# Shaping a nanobody against a bacterial DUF1445 protein

A histidine sits on a strand of the target, a bacterial DUF1445 domain-containing protein, and offers a binder both a ring to lean on and a partner for hydrogen bonds. Nearby helices and loops add a surface rich in alanine, valine and leucine. The binder is a 120-residue nanobody, with three binding loops (CDR1, CDR2 and CDR3) on a supporting framework.

Target sequence: MIGCSFSFEAELLAAGIEVRHITEGVNVPMYNTNLPLQGAGALHGNMVVSMRPIPASQVAKAVEVTAAIPRVHGAPIHVGNPASLGIKDLSHPDYGDPVTIKDGELPVFWPCGVTPQNAIM

Starting nanobody: QWQLVESGGGLVQAGGSLRLSCTASGFTVRGRASAWYRQTAGNEREWVAFIGVLGEALYAKSVKGRFTISRDNAKNTVYLQMNSLKPEDTAVYYCATLMLDEDGYWEYHWGQGTPVTVSS

This is the structural model for those sequences.
Amino acid sequence: MIGCSFSFEAELLAAGIEVRHITEGVNVPMYNTNLPLQGAGALHGNMVVSMRPIPASQVAKAVEVTAAIPRVHGAPIHVGNPASLGIKDLSHPDYGDPVTIKDGELPVFWPCGVTPQNAIM
Amino acid sequence: QWQLVESGGGLVQAGGSLRLSCTASGFTVRGRASAWYRQTAGNEREWVAFIGVLGEALYAKSVKGRFTISRDNAKNTVYLQMNSLKPEDTAVYYCATLMLDEDGYWEYHWGQGTPVTVSS
Repeated sequence: MIGCSFSFEAELLAAGIEVRHITEGVNVPMYNTNLPLQGAGALHGNMVVSMRPIPASQVAKAVEVTAAIPRVHGAPIHVGNPASLGIKDLSHPDYGDPVTIKDGELPVFWPCGVTPQNAIM
Repeated sequence: QWQLVESGGGLVQAGGSLRLSCTASGFTVRGRASAWYRQTAGNEREWVAFIGVLGEALYAKSVKGRFTISRDNAKNTVYLQMNSLKPEDTAVYYCATLMLDEDGYWEYHWGQGTPVTVSS
């Protein structure tokens, strides 16, 4: 089960940074990456990330306002080229919905949480 | 068990330089996002610099052009080169690395801090 924090989006909005999936009324786009999970105990597999396009002039502010929020998955892990994460096409997310990326915007990637499955065993 | 240990802080005159080091043990800094923060007494920690998984760097407006964050994967160490230091840069400097905990939450794991004092 994959969970993403919602509270850092409130910090983006409070700082005047548009959250594109909210504006477009869709679910945040999420992607499988080529980055293995590390430090997750018994959890395995690769990191899943969410993406939000942000004007290049606002990217540093987005990092600043989201990186300090504990326990809410707030810190970005990557800015820019999706191919470096093994993402072939931003318009085809593995989960959620695609969003519009405008000229002058950079994709900013946050890690999604990995919630242990309930005991279905 | 994980540790981050900062070093390189101290007393320096305005206009001077320091290089802070943050060495990880129990995990690798390769493939992880890291950051530097600073804190003055009575205030919340202030973000200073960020380095992403692939080495992309971002800086707070107050330090851009003067500070440089970098990572040496072979030494398992994140650095902050601080040039043209000002008295306003006086703070305790903390490094942080983004870690996935056993509960499935992504949280910064923090060092203990290294004090920097910039005298006029």

All structures and binding effects described here are computed, not measured. Numbering is sequential along each chain and follows no antibody scheme. Each mutant is made from, and compared with, the best design so far, called the baseline.

## 1. T28V/V53A

Swapping in T28V/V53A is predicted to make the nanobody a stronger binder. In CDR1, position 28 only grazes target Q38, before and after. In CDR2, alanine gives up the contact V53 makes with target L35, but still rests against target I77 and keeps the hydrogen bond between their backbones.

A backbone bond needs no large side chain, which may be why alanine is tolerated. The contacts do not explain the gain, however, and neither edit can be credited alone. Both enter the baseline.

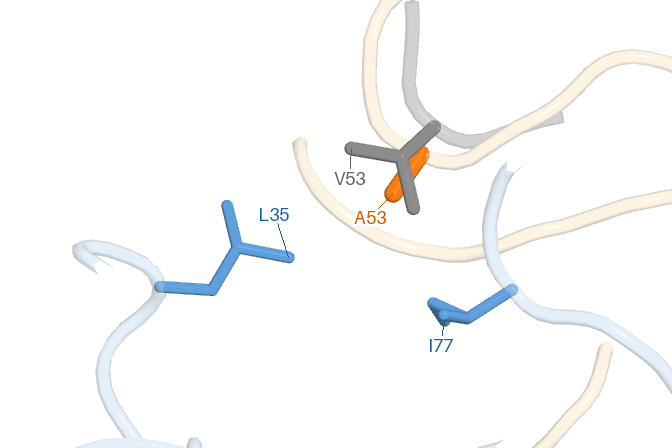
V53A beside target L35 and I77, with the old side chain in gray, the new one in orange and target residues in blue. These views use one predicted model apiece and draw its polar contacts as dashes; the discussion ignores those that don't recur across predictions.

## 2. L54S/Y108I

The L54S/Y108I mutant is one to drop, with far weaker predicted binding. In the baseline, L54 of CDR2 lies against target H78, S84 and L85, while Y108 of CDR3 covers target A67 and A75. The mutant cannot be placed reliably on the target, so its contacts are unknown. Shrinking both side chains probably costs nonpolar packing, though the share of each is unclear.

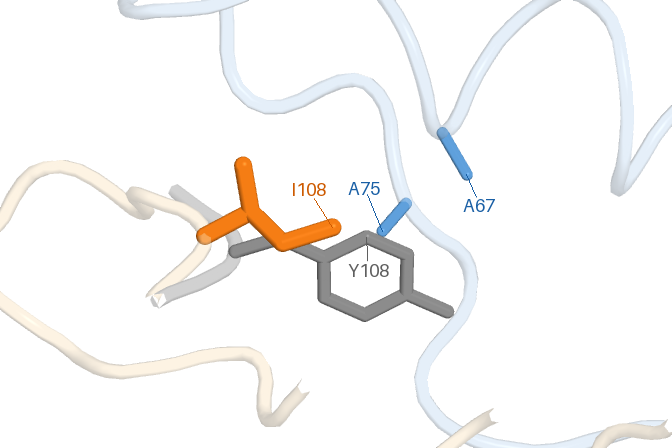
Y108I near target A67 and A75, with the mutant laid onto the earlier design's pose.

## 3. L58V

For L58V, we'd expect binding to be much stronger than the baseline's. Leucine at this CDR2 position touches V59 and V63 on a target helix, and valine keeps both while adding A60. Elsewhere, binder R32 gains a hydrogen bond to the backbone of target Q38, and binder E102 meets target A40.

Valine is shorter and branches closer to the backbone, so it may let the nanobody settle more snugly against the helix. The edit is carried forward.

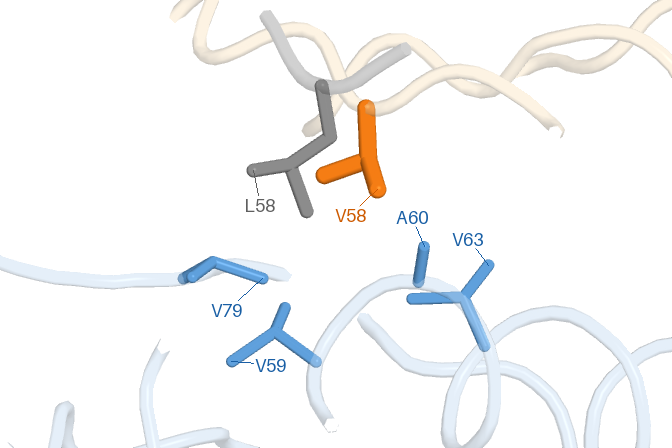
L58V with target V59, A60, V63 and V79.

## 4. G52R/L98G

Versus the baseline, G52R/L98G is predicted to bind far worse. Binder G52 in CDR2 only brushes target I77, whereas L98 in CDR3 sits against target A75 and P111. No dependable bound structure emerges for the mutant.

Arginine may be too bulky for a spot held by glycine, and removing the leucine side chain may leave a hollow in the interface. Either could account for the loss, and neither edit is kept.

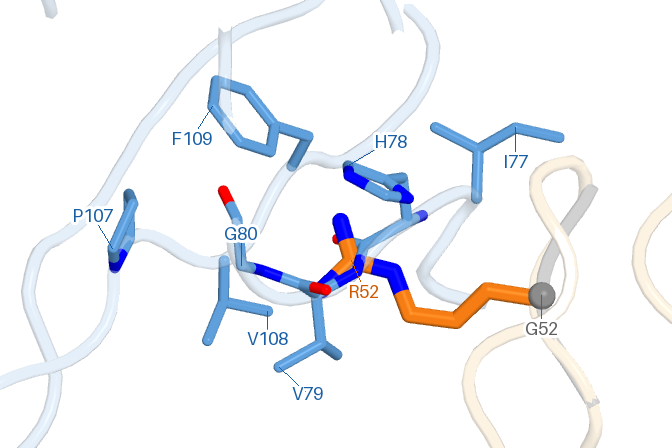
G52R overlaid on the earlier design's pose, near target residues including I77, H78, V79 and F109.

## 5. R32G/Y108E

Here R32G/Y108E sharply lowers predicted binding. In the baseline, R32 of CDR1 lies along target Q38 and hydrogen-bonds to its backbone, and binder Y108 covers target A67 and A75. The mutant's position is too uncertain for new contacts to be read.

Glycine has no side chain to reach target Q38, and glutamate would bring a charge to a nonpolar patch. Both are plausible costs that cannot be separated here. The baseline stands.

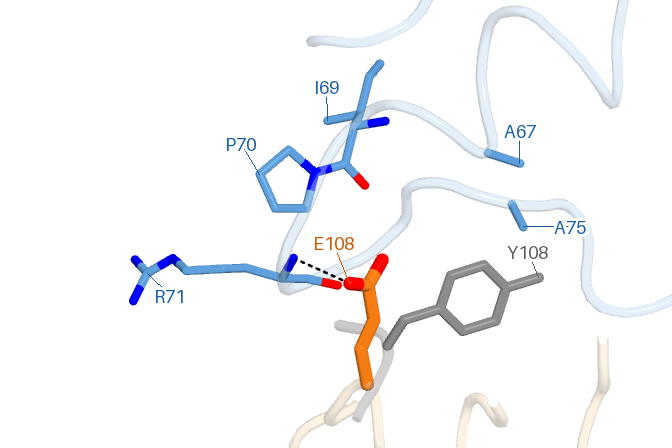
Y108E with target A67, I69, P70, R71 and A75.

## 6. L54F

Introducing L54F gives a stronger binder in the prediction. Phenylalanine keeps the leucine's contacts with target H78, S84 and L85 and also reaches target L35. Farther away, binder R32 adds a hydrogen bond to target Q38, while binder E107 meets target P70 and hydrogen-bonds to the backbone of target R71.

The broad aromatic ring seems to fill the space among the histidine and the two leucines more completely. F54 joins the baseline.

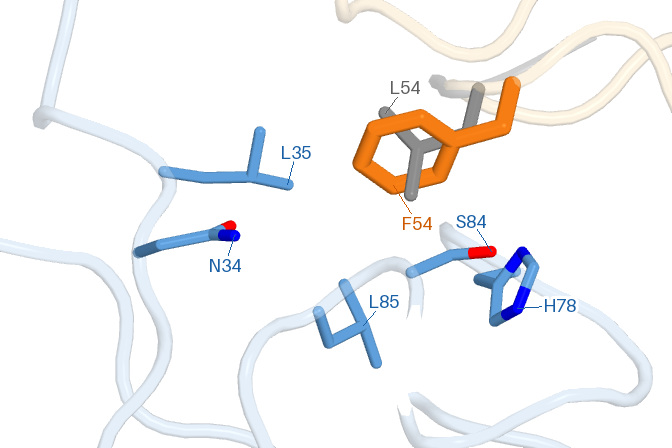
L54F among target N34, L35, H78, S84 and L85.

## 7. D103L

The D103L mutant brings no clear gain or loss in predicted binding. D103 in CDR3 forms a salt bridge with target R71, whereas leucine finds no lasting partner. Binder E107 also stops resting against that arginine.

Salt bridges often contribute little overall, because the charges must shed water to pair, and that may be the case here. The baseline keeps D103.

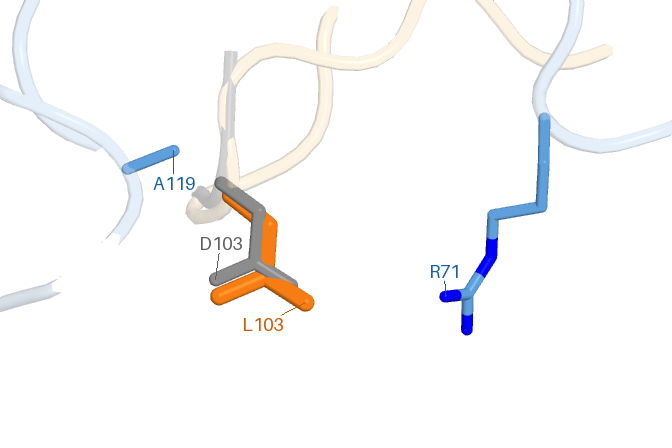
D103L with target R71 and A119.

## 8. F54P/D103E

For F54P/D103E, we'd expect binding to be far weaker than the baseline's. Binder E103 preserves the salt bridge with target R71. Proline still touches target H78, S84 and L85 but misses L35. Despite some new contacts elsewhere, binder E56 loses its hydrogen bond to target H78, and framework residues W2 and Y37 part from target A40 and A68.

Proline is the likelier cause, since it removes the aromatic ring and constrains the CDR2 backbone, but the paired edits cannot prove it. Both are discarded.

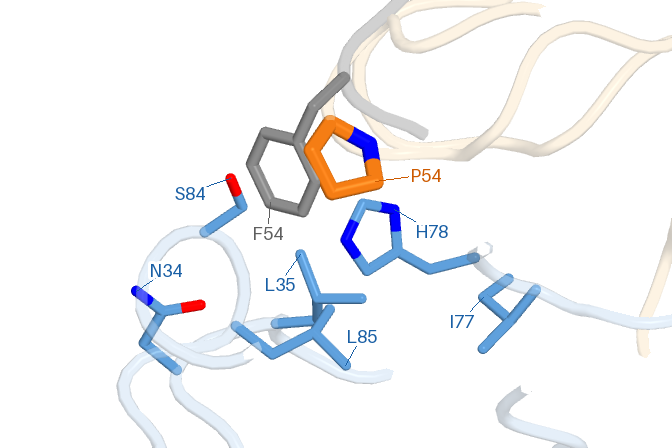
F54P among target N34, L35, I77, H78, S84 and L85.

## 9. V58W

Compared with the baseline, V58W is modelled as binding worse. Tryptophan retains target V59 and A60 and extends to target V79 and L106. Meanwhile, binder E56 loses its packing against target V79, and binder E107 its packing against target P70 and R71.

The large ring may gain its local contacts by nudging the rest of the nanobody out of place. That reading also fits valine's advantage over leucine, and V58 stays.

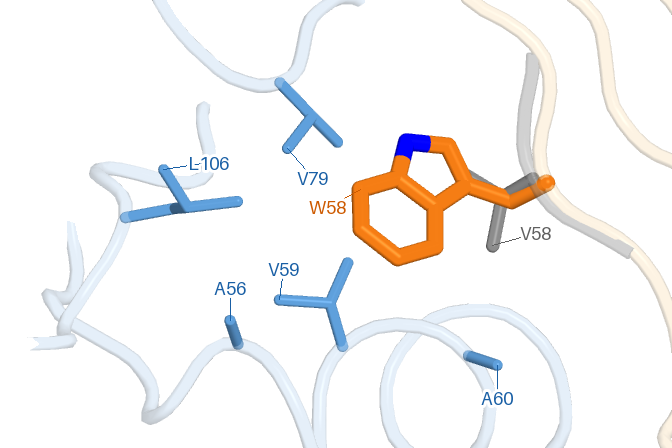
V58W with target A56, V59, A60, V79 and L106.

## 10. F54Y

The F54Y mutant is a draw, with predicted binding about unchanged. Tyrosine lies against the same target residues as phenylalanine, L35, H78, S84 and L85, and adds a hydrogen bond to target N34. However, binder W2 leaves target G39 and A40, and binder E56 loses its bond to the backbone of target V79.

These changes may cancel, or the ring common to both residues may be what matters. The baseline retains F54.

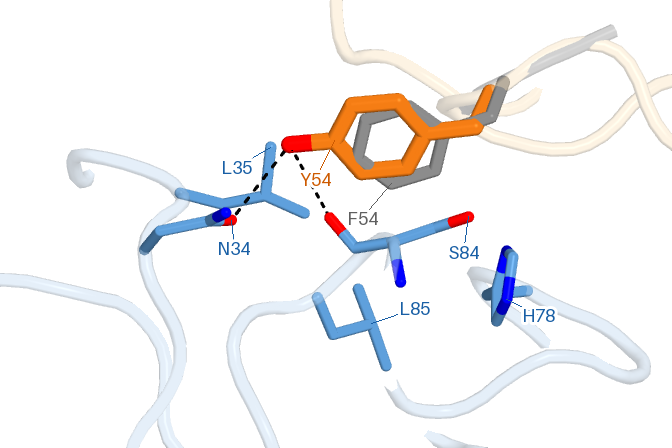
F54Y among target N34, L35, H78, S84 and L85.

## 11. E56Q

Here E56Q keeps predicted binding roughly steady. The CDR2 glutamate touches target H78 and V79, with hydrogen bonds to the histidine and to the valine's backbone. Glutamine, similar in size but neutral, keeps only the packing against V79.

Neither the charge nor those bonds appear essential, perhaps because water is an equally good partner. The edit is not adopted.

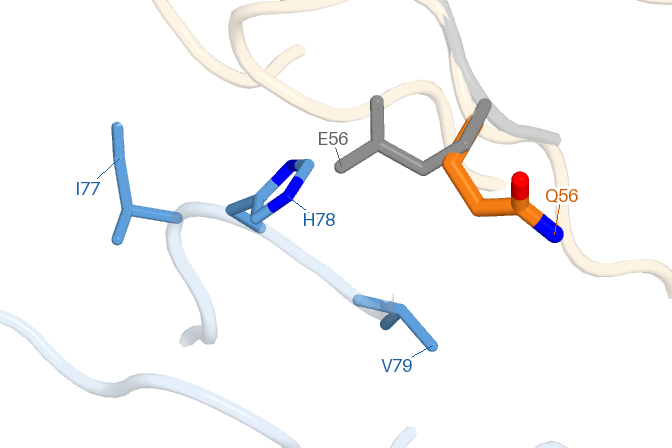
E56Q beside target I77, H78 and V79.

## 12. F54G

Swapping in F54G is expected to leave the nanobody a weaker binder. The ring's packing against target L35, H78, S84 and L85 gives way to a hydrogen bond from the glycine backbone to H78. Among other shifts, binder W2 and Y108 lose touch with target A40 and A68.

The new bond apparently cannot make up for the uncovered nonpolar surface, and glycine may also loosen the loop. F54 remains.

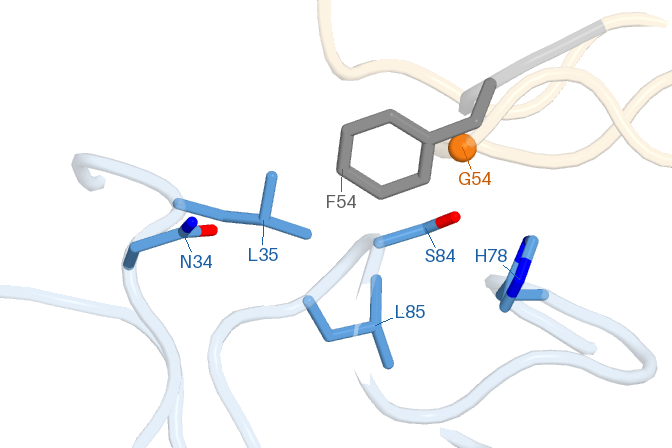
F54G among target N34, L35, H78, S84 and L85.

## 13. F50D

The F50D mutant is set aside, as it is predicted to bind far worse. F50 in CDR2 rests on target V63 and P76, and with aspartate there the nanobody has no reliable placement.

Because this edit comes alone, the loss can be assigned to position 50. A short, charged side chain probably fails to cover the hydrophobic patch and is costly to bury against it.

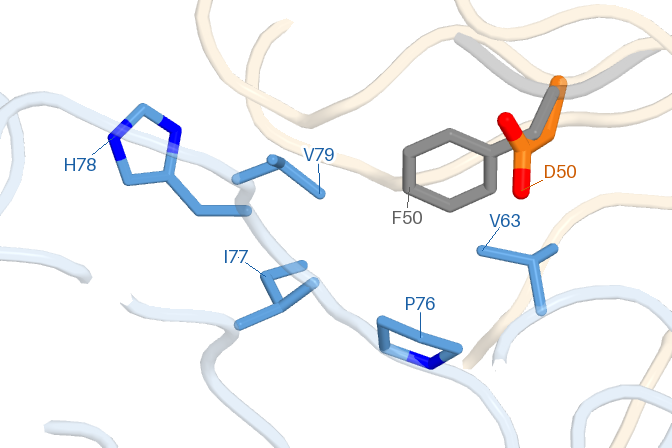
F50D with target V63, P76, I77, H78 and V79.

## 14. F54T

For F54T, we'd expect weaker binding than the baseline's. Threonine touches target H78 and S84 and hydrogen-bonds to both, but lacks the ring's contacts with target L35 and L85. Binder A53 picks up target L35, while other contacts lapse, including that of binder E107 with target P70.

As with glycine, polar bonds seem a poor substitute for covering the two leucines. The baseline is unchanged.

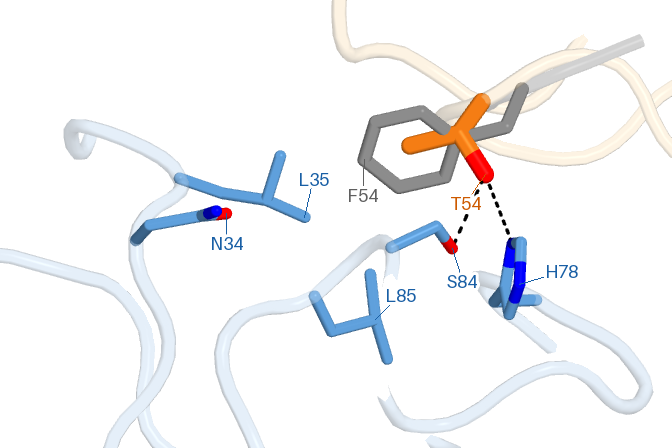
F54T among target N34, L35, H78, S84 and L85.

## 15. V28Y

Versus the baseline, V28Y is predicted to bind about equally well. Tyrosine, like valine, only skims target Q38. Target A40 gains contact with binder L100 and loses it with binder W2.

Position 28 appears to lie at the rim of the interface, where extra bulk has little to press against. V28 is retained.

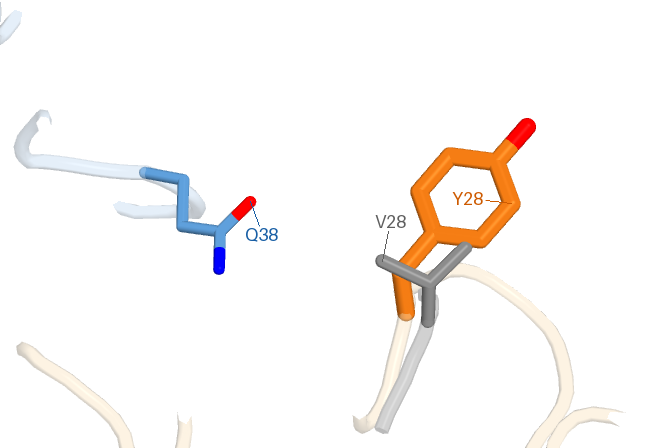
V28Y beside target Q38.

## The resulting design

The best design overall carries T28V/V53A/L54F/L58V. It is predicted to bind far better than the starting nanobody, and its interface is modelled with confidence.

Final nanobody: QWQLVESGGGLVQAGGSLRLSCTASGFVVRGRASAWYRQTAGNEREWVAFIGAFGEAVYAKSVKGRFTISRDNAKNTVYLQMNSLKPEDTAVYYCATLMLDEDGYWEYHWGQGTPVTVSS

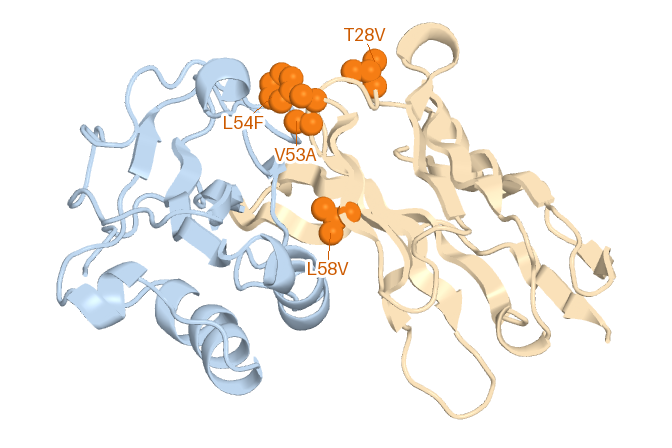
The whole final complex, with the target in pale blue, the binder in pale orange and side chains that differ from the start as orange spheres.

## What this target wants from a binder

The predictions favor well-fitted nonpolar side chains in CDR2. Binder position 54 does best with an aromatic ring, phenylalanine or tyrosine, spanning target L35, H78, S84 and L85. Position 58 prefers compact valine to leucine or tryptophan against the target helix, and position 50 strongly prefers phenylalanine to aspartate over target V63 and P76. Alanine suffices at position 53, whose backbone pairs with target I77.

Outside CDR2, the predictions support keeping binder R32, L98 and Y108, although each is changed only alongside another edit. Binder W47, L100 and W106 also pack broadly against the target, but remain untested. There is more latitude at binder positions 28, 56 and 103, where single edits leave predicted binding about level even when hydrogen bonds or a salt bridge disappear.

The changes to avoid, on these predictions, are a negative charge at binder position 50, great bulk at 58, and a small residue at 54, even one that brings new hydrogen bonds.